Antibody Fv mutations against a ubiquitin-like domain-containing protein

The target, a ubiquitin-like domain-containing protein from Osteoglossocephalai (possibly a single domain of it): KGTTSVKTLAEYGVRSGSTVIVLVTEPGPIQVFLKTVNGTIHTYEITPGETVSEFKRKVFNKERVAVDQQRLIYEGRQMEDGKKLEDYDVTNESTIFLTLRLRGG

The starting Fv: VH: EVQLVQSGAEVKKPGASVKVSCKASGYTFTRYAIHWVRQAPGQGLEWIGYIKPRKGTTTYRRKFQGRVTMTADTSTSTVYMELSSLRSEDTAVYYCARRGTPSTSPGLKVYWGQGTLVTVSS VL: DVQVTQSPSSLSASVGDRVTITCRSSQSIDYYIPRHLFSWYLHKPGKAPQLLIYEASKRASGVPDRFSGSGSGTDFTLTISSLQPEDFATYYCQQFNIRTITFGQGTKVEIK

Here is the predicted structure of the unmutated complex.
């Protein structure tokens, strides 16, 4: 019994005397671009299943724009904190626009 | 291993349409756009557009707007590029391609299909 | 669409030569091409294009260190420090815009 962590498609695994196909798949990060408020473009890595809230935290760390002031626009839609980036069909090479909230929010 | 496998060569008459397929494997199909690029004999590389497979979102080069349609079938991990109203100048090798990311390999790599020759002749 | 223009269109060189190819943006609204959106490709007949340089100056996977890229703003340069027999090919610059990709018209590097 090893310490190896394995993600599998098979729920039923008997190692000795049985064939168990163990598929180790970890979707790698993708790269997206952020067009900042001053028009520059910066690169971000997006982990699988990343939420808009998590991404806004990355943006805060790099761009120094407070999370509650960030308005992220992708393909004409404002991205909601409770959603995942993939819910907006964000893919590798996607460009997300950073604007500032006009309301004191 | 990431692979993009395209459909075979096509010979078409002017005014017809052609539909080229590109079957992807070895990665999470919906996380990457698929780009189409062509090269006519003696000419340079020309970007046609891309499709994002999950929802079928497309962006086409203006020159091809109205003549190109890209679709995706996530159940088969296949993208299609259809070009209509063919002219002799559409004779080219058509490639599908997907970009990698630096964090998934030593350096960035672009993955290409093997190419599909489309010949338009009367 | 943003256009980029390569110079020269072709050149003849010998093994061992230093080769320089330039690419310039043709659009005034993007007088500055972001470095991370700029790439160089190599293409040989019968083969798919090969990425050489991305983010203006970073070598792609498996690309020898004789290839280097530089530049910013509207002007970008690919340099091959000592041309090898396998480097005779056509080279393309590429700009990735937010919505589109533009290739330069190509530079054919031929054996002298």
């Amino acid at each position: 019994k090893g310490t190896t962590s394995v993600k599998t498609l098979a729920e039923y695994g008997v190692r000795s005397g049985s064939t168990v196909i163990v598929l180790v798949t970890e979707p790698g990060p993708i790269q997206v671009f952020l067009k900042t408020v001053n028009g520059t473009i910066h690169t971000y890595e997006i982990t699988p299943g990343e939420t808009v809230s998590e991404f806004k935290r990355k943006v805060f760390n790099k761009e120094r724009v407070a999370v509650d002031q960030q308005r992220l626009i992708y393909e004409g839609r404002q991205m909601e904190d409770g959603k995942k980036l993939e819910d907006y069909d964000v893919t590798n090479e996607s460009t997300i626009f950073l604007t500032l909230r006009l309301r004191g929010g | 291993e990431v692979q993009l496998v395209q459909s075979g060569a096509e010979v078409k008459k002017p005014g017809a349409s052609v539909k080229v397929s590109c079957k992807a494997s070895g990665y999470t199909f919906t996380r990457y756009a698929i780009h189409w690029v062509r090269q006519a004999p003696g000419q340079g590389l020309e970007w046609i557009g891309y499709i994002k497979p999950r929802k079928g979102t497309t962006t086409y080069r203006r020159k091809f707007q109205g003549r190109v349609t890209m679709t995706a079938d996530t159940s088969t991990s296949t993208v299609y590029m259809e070009l209509s109203s063919l002219r002799s100048e559409d004779t080219a090798v058509y490639y599908c391609a997907r970009r990698g990311t630096p964090s998934t390999s030593p350096g960035l790599k672009v993955y290409w299909g093997q190419g599909t020759l489309v010949t338009v002749s009367s | 669409d943003v256009q980029v223009t390569q110079s020269p269109s072709s050149l003849s060189a010998s093994v061992g030569d230093r080769v320089t190819i330039t690419c310039r943006s043709s659009q005034s609204i993007d007088y500055y091409i972001p470095r991370h959106l700029f790439s160089w490709y190599l293409h040989k007949p019968g083969k798919a294009p090969q990425l050489l340089i991305y983010e203006a100056s970073k070598r792609a996977s498996g690309v020898p260190d004789r290839f280097s890229g530089s530049g910013s703003g509207t002007d970008f340069t690919l340099t091959i420090s000592s041309l090898q027999p396998e480097d005779f090919a056509t080279y393309y610059c590429q700009q990735f815009n937010i919505r589109t990709i533009t290739f330069g018209q190509g530079t054919k590097v031929e054996i002298k």

Nothing was tested at the bench, and all structures and outcomes here are computed predictions. Numbering is sequential along each chain. Binder residues carry VH or VL, and all others belong to the target.

The site spanned strand residues I30, Q31, F33, I41, E45 and T95, the loop around G28, and an acidic patch made up of E75, E86, D87, D89 and E93. CDR-H1 and CDR-H3 met the target around I30 and N92, CDR-H2 faced the acidic patch, and VL covered F33, I41 and T95. The starting Fv served as the first lead.

Round 1 tried VH R31K in CDR-H1, which ranked worse than the start. The arginine had hydrogen-bonded to the backbone of target G28 and rested against I30 and P48, while its main chain bonded to that of N92. The lysine variant could not be placed reliably. Since lysine keeps the positive charge, charge alone was probably not what this position supplied.

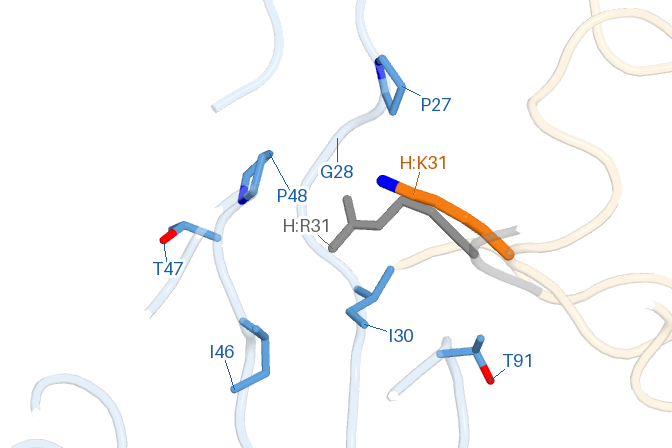
VH R31K is shown with the old side chain in gray, the new one in orange, and target residues including G28, I30 and P48 in blue. Here and below, any dashes link polar atoms that lie close in one sampled model; the text follows the consensus of the predictions, so the two can differ.

In round 2, VH R31S ranked far worse. No dependable arrangement of the complex emerged, but serine is much too short to cover target I30 and P48 as arginine had. Lost bulk may explain why it fared worse than lysine.

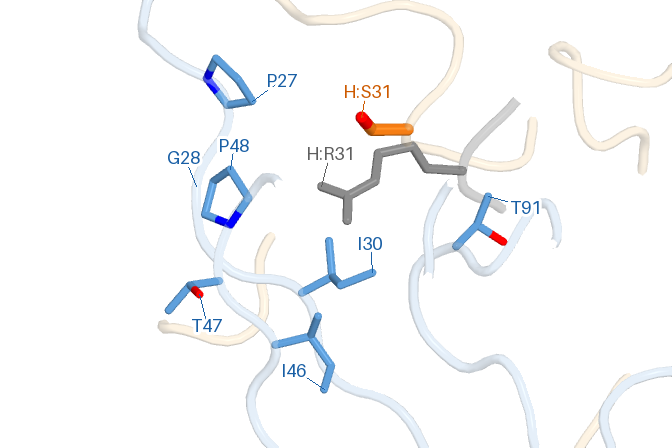
VH R31S is shown beside target G28, I30 and P48.

VH Y32R, in round 3, was predicted to impair binding severely. The tyrosine had lain against target I30 and N92, and the variant's position on the target was uncertain. A flexible, charged side chain was plausibly a poor substitute for a flat ring next to isoleucine.

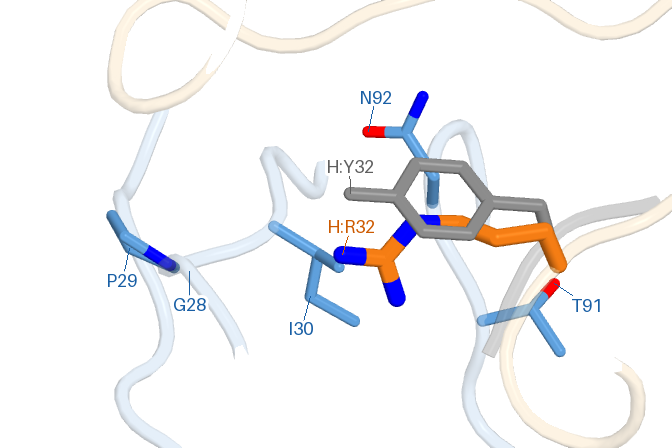
VH Y32R is laid onto the earlier design's pose, near target P29, I30 and N92.

Round 4 made VH R54Y in CDR-H2 and ranked far worse. The arginine had donated a hydrogen bond to the backbone of target E86, while the tyrosine's contacts could not be established. With E86, D87 and D89 close by, removing a positive charge may have cost electrostatic attraction.

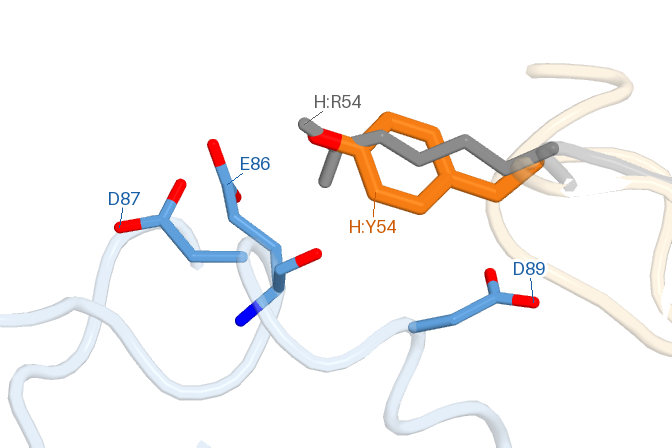
VH R54Y is superimposed on the earlier pose, with target E86, D87 and D89.

With VL I98Y in round 5, the design ranked about the same, and the mutation was not kept. Both isoleucine and tyrosine at this CDR-L3 position leaned on target T95. There seemed to be room for a ring, but no evident benefit from one.

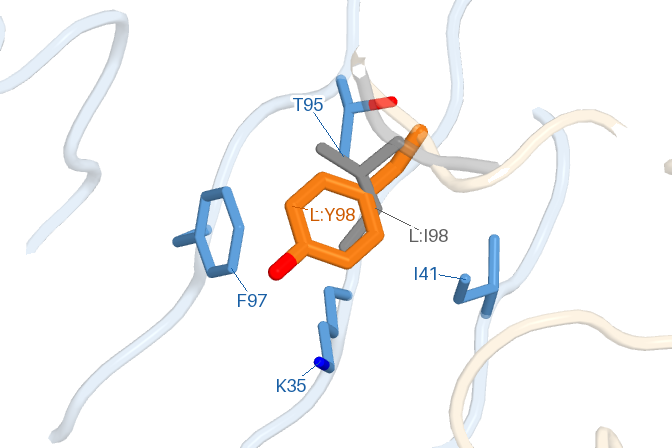
VL I98Y is shown with target K35, I41, T95 and F97.

Round 6, VH S103R in CDR-H3, was predicted to impair binding. The serine had hydrogen-bonded to target E45. Arginine might look like a natural partner for glutamate, yet the variant had no well-defined binding mode. Its long side chain may have been hard to fit where a small hydroxyl already reached.

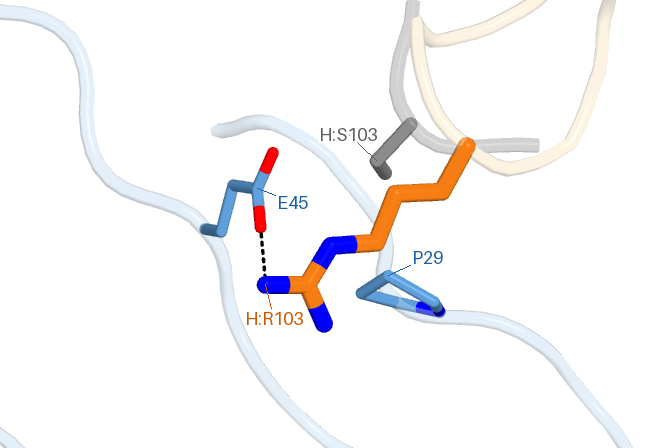
VH S103R is shown next to target P29 and E45.

Round 7 combined VH K52F + VH K55H, and the pair ranked far worse. VH K52 had formed a salt bridge with target E75, hydrogen-bonded to Y74 and S94, and touched T91. VH K55 had bonded to the D87 backbone and lain against D89. The variant's geometry was unreliable. Losing positive charge opposite the acidic patch is a likely cause, though the damage could not be divided between the mutations.

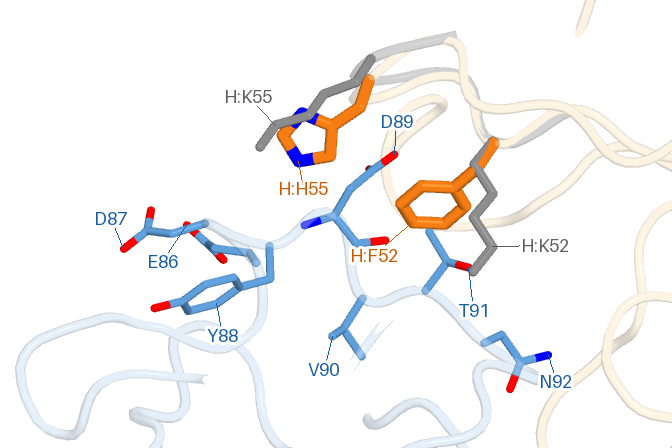
VH K52F + VH K55H is overlaid on the earlier pose, near target D87, D89 and T91.

For VH R31V + VH K52H in round 8, the prediction was a large impairment of binding, with no trustworthy contacts to inspect. Valine has less reach than arginine toward target I30 and P48. Histidine, shorter than lysine and mostly neutral, is ill suited to replace the salt bridge to E75. Either change, or both, could have been responsible.

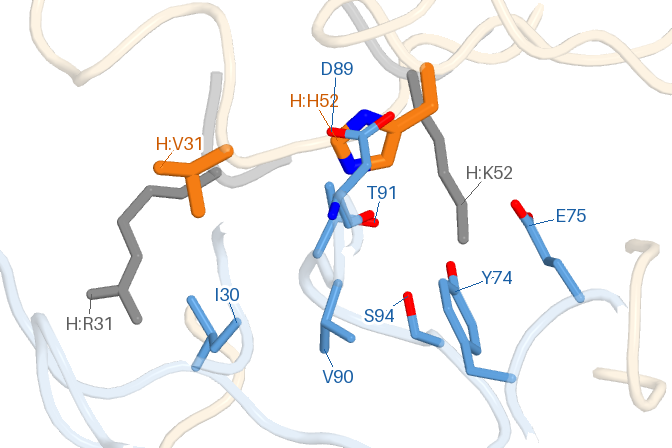
VH R31V + VH K52H is laid onto the earlier pose, with target I30, Y74, E75 and S94.

VH H35Y left the ranking essentially unchanged in round 9 and was not adopted. The histidine had hydrogen-bonded to target E93, whereas the tyrosine only grazed it. That bond appeared to be dispensable, perhaps because VH R99 also engaged E93.

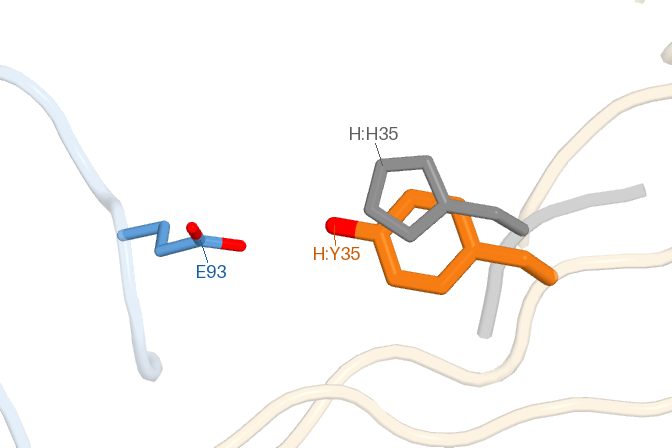
VH H35Y is shown beside target E93.

Round 10 paired VH K52F + VH G100N, which ranked far worse, so the starting Fv remained the current lead. Phenylalanine cannot make the lysine's polar bonds to target Y74, E75 and S94. VH G100 had bonded through its backbone to N92, and adding a side chain might have crowded that approach. The complex was too uncertain to check either idea, but every variant replacing VH K52 had fallen a long way.

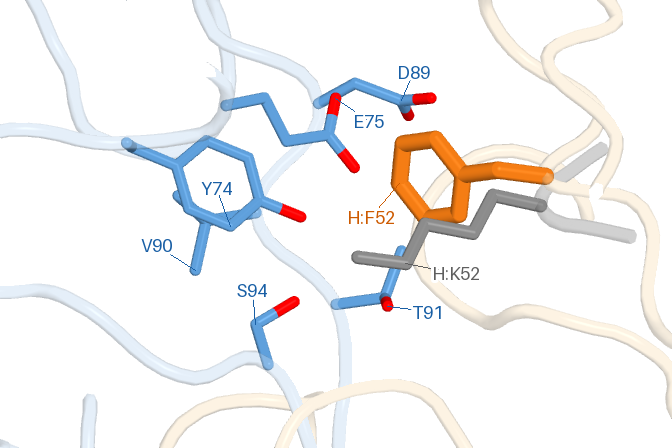
VH K52F is superimposed on the earlier pose, among target Y74, E75, T91 and S94.

In round 11, VL H36N in CDR-L1 ranked better and became the current lead. The histidine had rested against target F33 and I41 and hydrogen-bonded to the I41 backbone. Asparagine gave up the packing, kept the backbone bond and added a hydrogen bond to T43. A compact amide, able both to donate and to accept, seemed to suit the polar groups along this strand.

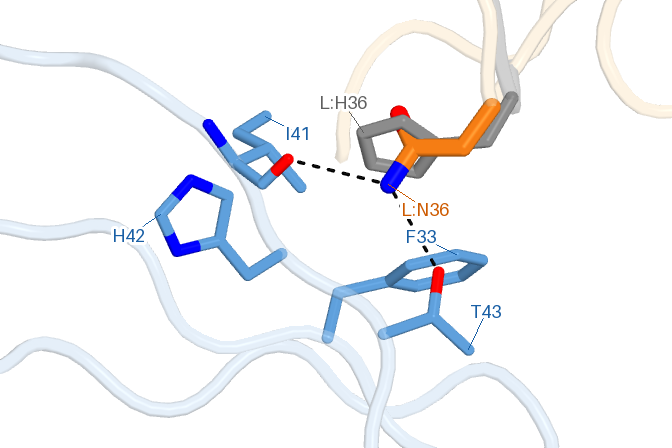
VL H36N is shown with target F33, I41, H42 and T43.

Round 12 added VH R31Y + VL I98L, which was predicted to improve binding, and both mutations were carried forward. The tyrosine lost the arginine's bond to target G28 but preserved the contacts with I30 and P48 and the main-chain bond to N92, and it also reached P27. Aromatic rings often sit well against prolines. Together with the lysine, serine and valine results, this suggested a preference for a large side chain with a flat face, something arginine and tyrosine share.

In the same variant, VL L98 met the hydrophobic target residues F33 and I41, where isoleucine had met T95. The Fv also shifted. VH R54 moved its salt bridge and packing from D89 to E86 and gained a backbone hydrogen bond with D89, while VH H35 lost its bond to E93. Neither mutation could be credited separately.

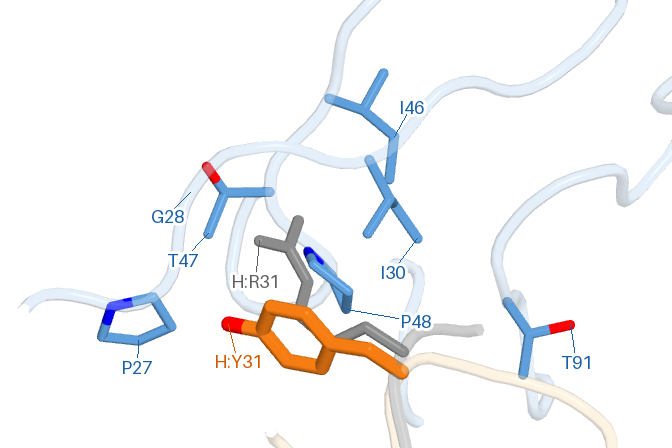
VH R31Y is shown among target P27, G28, I30 and P48.

VH T101V, in round 13, ranked better and joined the current lead. In the preceding design this CDR-H3 threonine had touched target Q31, whereas valine lay against P29, I30 and E45. Exchanging a hydroxyl for a methyl keeps the branched shape and probably suited the nonpolar surface of P29 and I30. The Fv moved again, which may also have contributed. VH Y32 gained a hydrogen bond to the P29 backbone, and VH H35 bonded to and packed against E93. Meanwhile VH K52 lost its bond to S94, VH R54 its backbone bond with D89, and VH K55 its packing against D87.

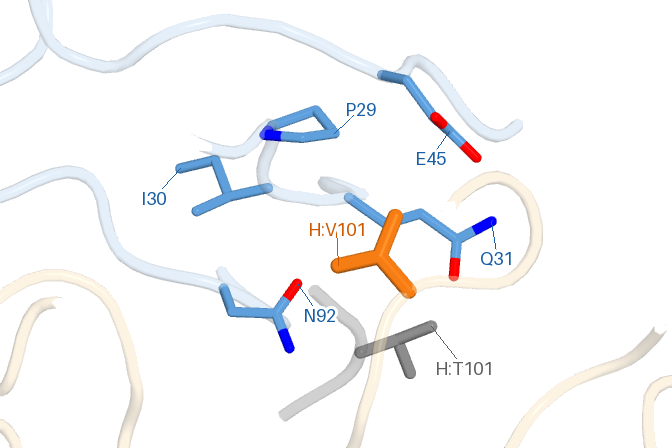
VH T101V is shown with target P29, I30, Q31 and E45.

Round 14 introduced VH Y31F + VH T104I and ranked worse than the current lead. Phenylalanine kept the tyrosine's contacts with target P27, I30, P48 and N92, and isoleucine touched P29 just as threonine had. VH K52 even recovered its bond to S94. Each mutation removed a hydroxyl, but the contacts did not explain the decline or show which one caused it.

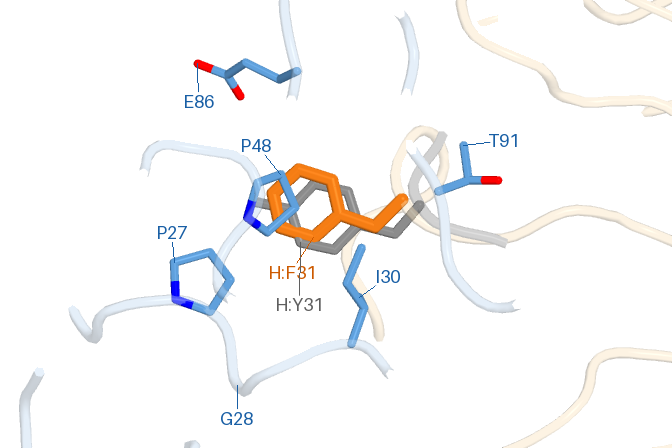
VH Y31F is shown near target P27, I30, P48 and E86.

In round 15, VH S103N was predicted to impair binding. Serine had hydrogen-bonded to target E45 through both its backbone and its side chain. Asparagine still bonded to E45 and pressed against it, but the backbone bond was gone and the Fv was displaced. VH Y31 slid from P27 to P29, VH V101 left P29, and VH H35 no longer packed against E93, although VH T57 gained a hydrogen bond to D89. As with arginine earlier, a residue larger than serine seemed to fit poorly here.

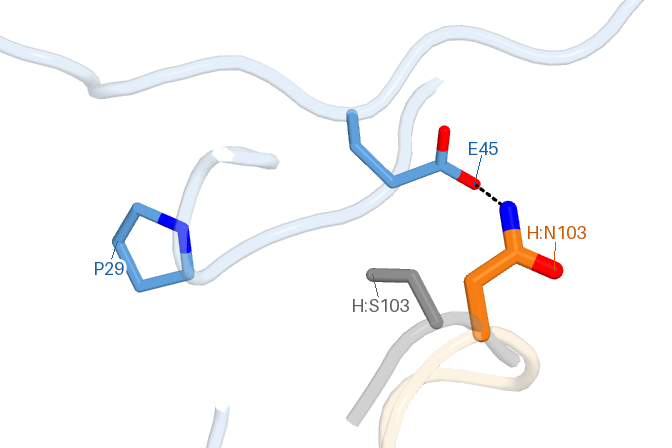
VH S103N is shown beside target P29 and E45.

VH T30N + VH K55F ranked about level with the current lead in round 16 and was not retained. VH position 30 made only glancing contact with target T91 before and after. The phenylalanine stayed against D89 but lacked the lysine's bond to the D87 backbone. Elsewhere, VH Y31 gained a hydrogen bond to E86 and lost contact with I30, and VH K52 bonded to S94. These gains and losses may have offset one another.

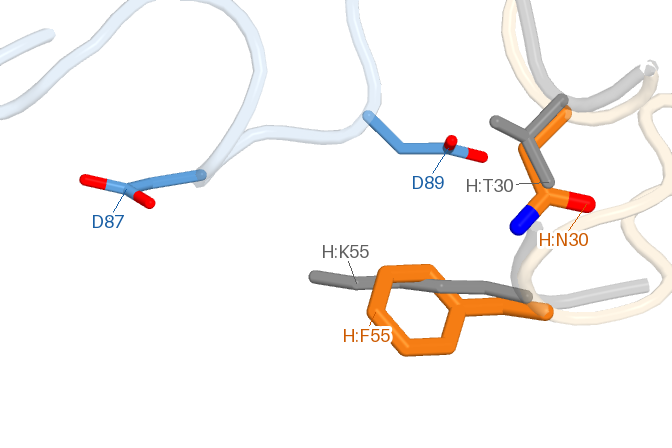
VH T30N + VH K55F is shown with target D87 and D89.

The best design overall came from round 13 and carried VH R31Y + VH T101V + VL H36N + VL I98L. It ranked far better than the start, and its interface was predicted with confidence.

The final Fv: VH: EVQLVQSGAEVKKPGASVKVSCKASGYTFTYYAIHWVRQAPGQGLEWIGYIKPRKGTTTYRRKFQGRVTMTADTSTSTVYMELSSLRSEDTAVYYCARRGVPSTSPGLKVYWGQGTLVTVSS VL: DVQVTQSPSSLSASVGDRVTITCRSSQSIDYYIPRNLFSWYLHKPGKAPQLLIYEASKRASGVPDRFSGSGSGTDFTLTISSLQPEDFATYYCQQFNLRTITFGQGTKVEIK

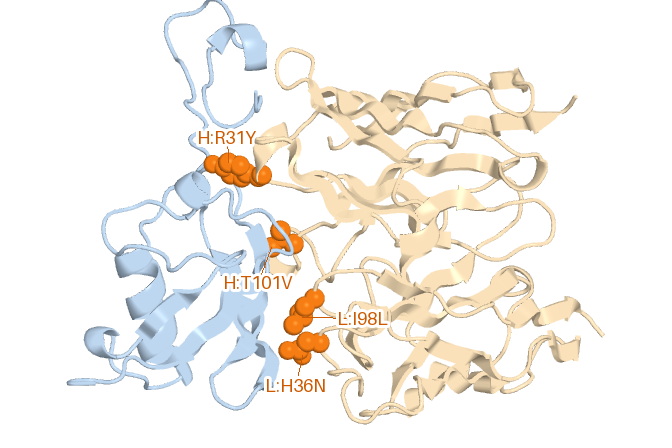
The whole final complex is shown with the target in pale blue, the binder in pale orange, and the side chains that differ from the start as orange spheres.

Around target P27, P29, I30 and P48, the predictions favored broad or nonpolar side chains: tyrosine at VH 31 and VH 32, and valine at VH 101. The support for VH Y31 came only from paired mutations. Nearby, the backbones of VH Y31, VH R99 and VH G100 held N92, and a small serine at VH 103 was the preferred partner for E45. Opposite the acidic patch, the predictions favored positive charge, with VH K52 paired to E75 and VH R54 to E86.

On the VL side, they favored a small amide at VL 36, whose bond to the I41 backbone persisted in the final model although its bond to T43 did not. Hydrophobic VL P34, VL L37, VL F96 and VL L98 together covered F33, I41 and T95. VH 35 and VL 98 each tolerated tyrosine, and VH 30 and VH 55 tolerated a joint change. The changes to avoid, by these predictions, were lysine or a small residue at VH 31, arginine at VH 32, bulkier residues at VH 103, and uncharged rings at VH 54 or, on the evidence of paired mutations, at VH 52.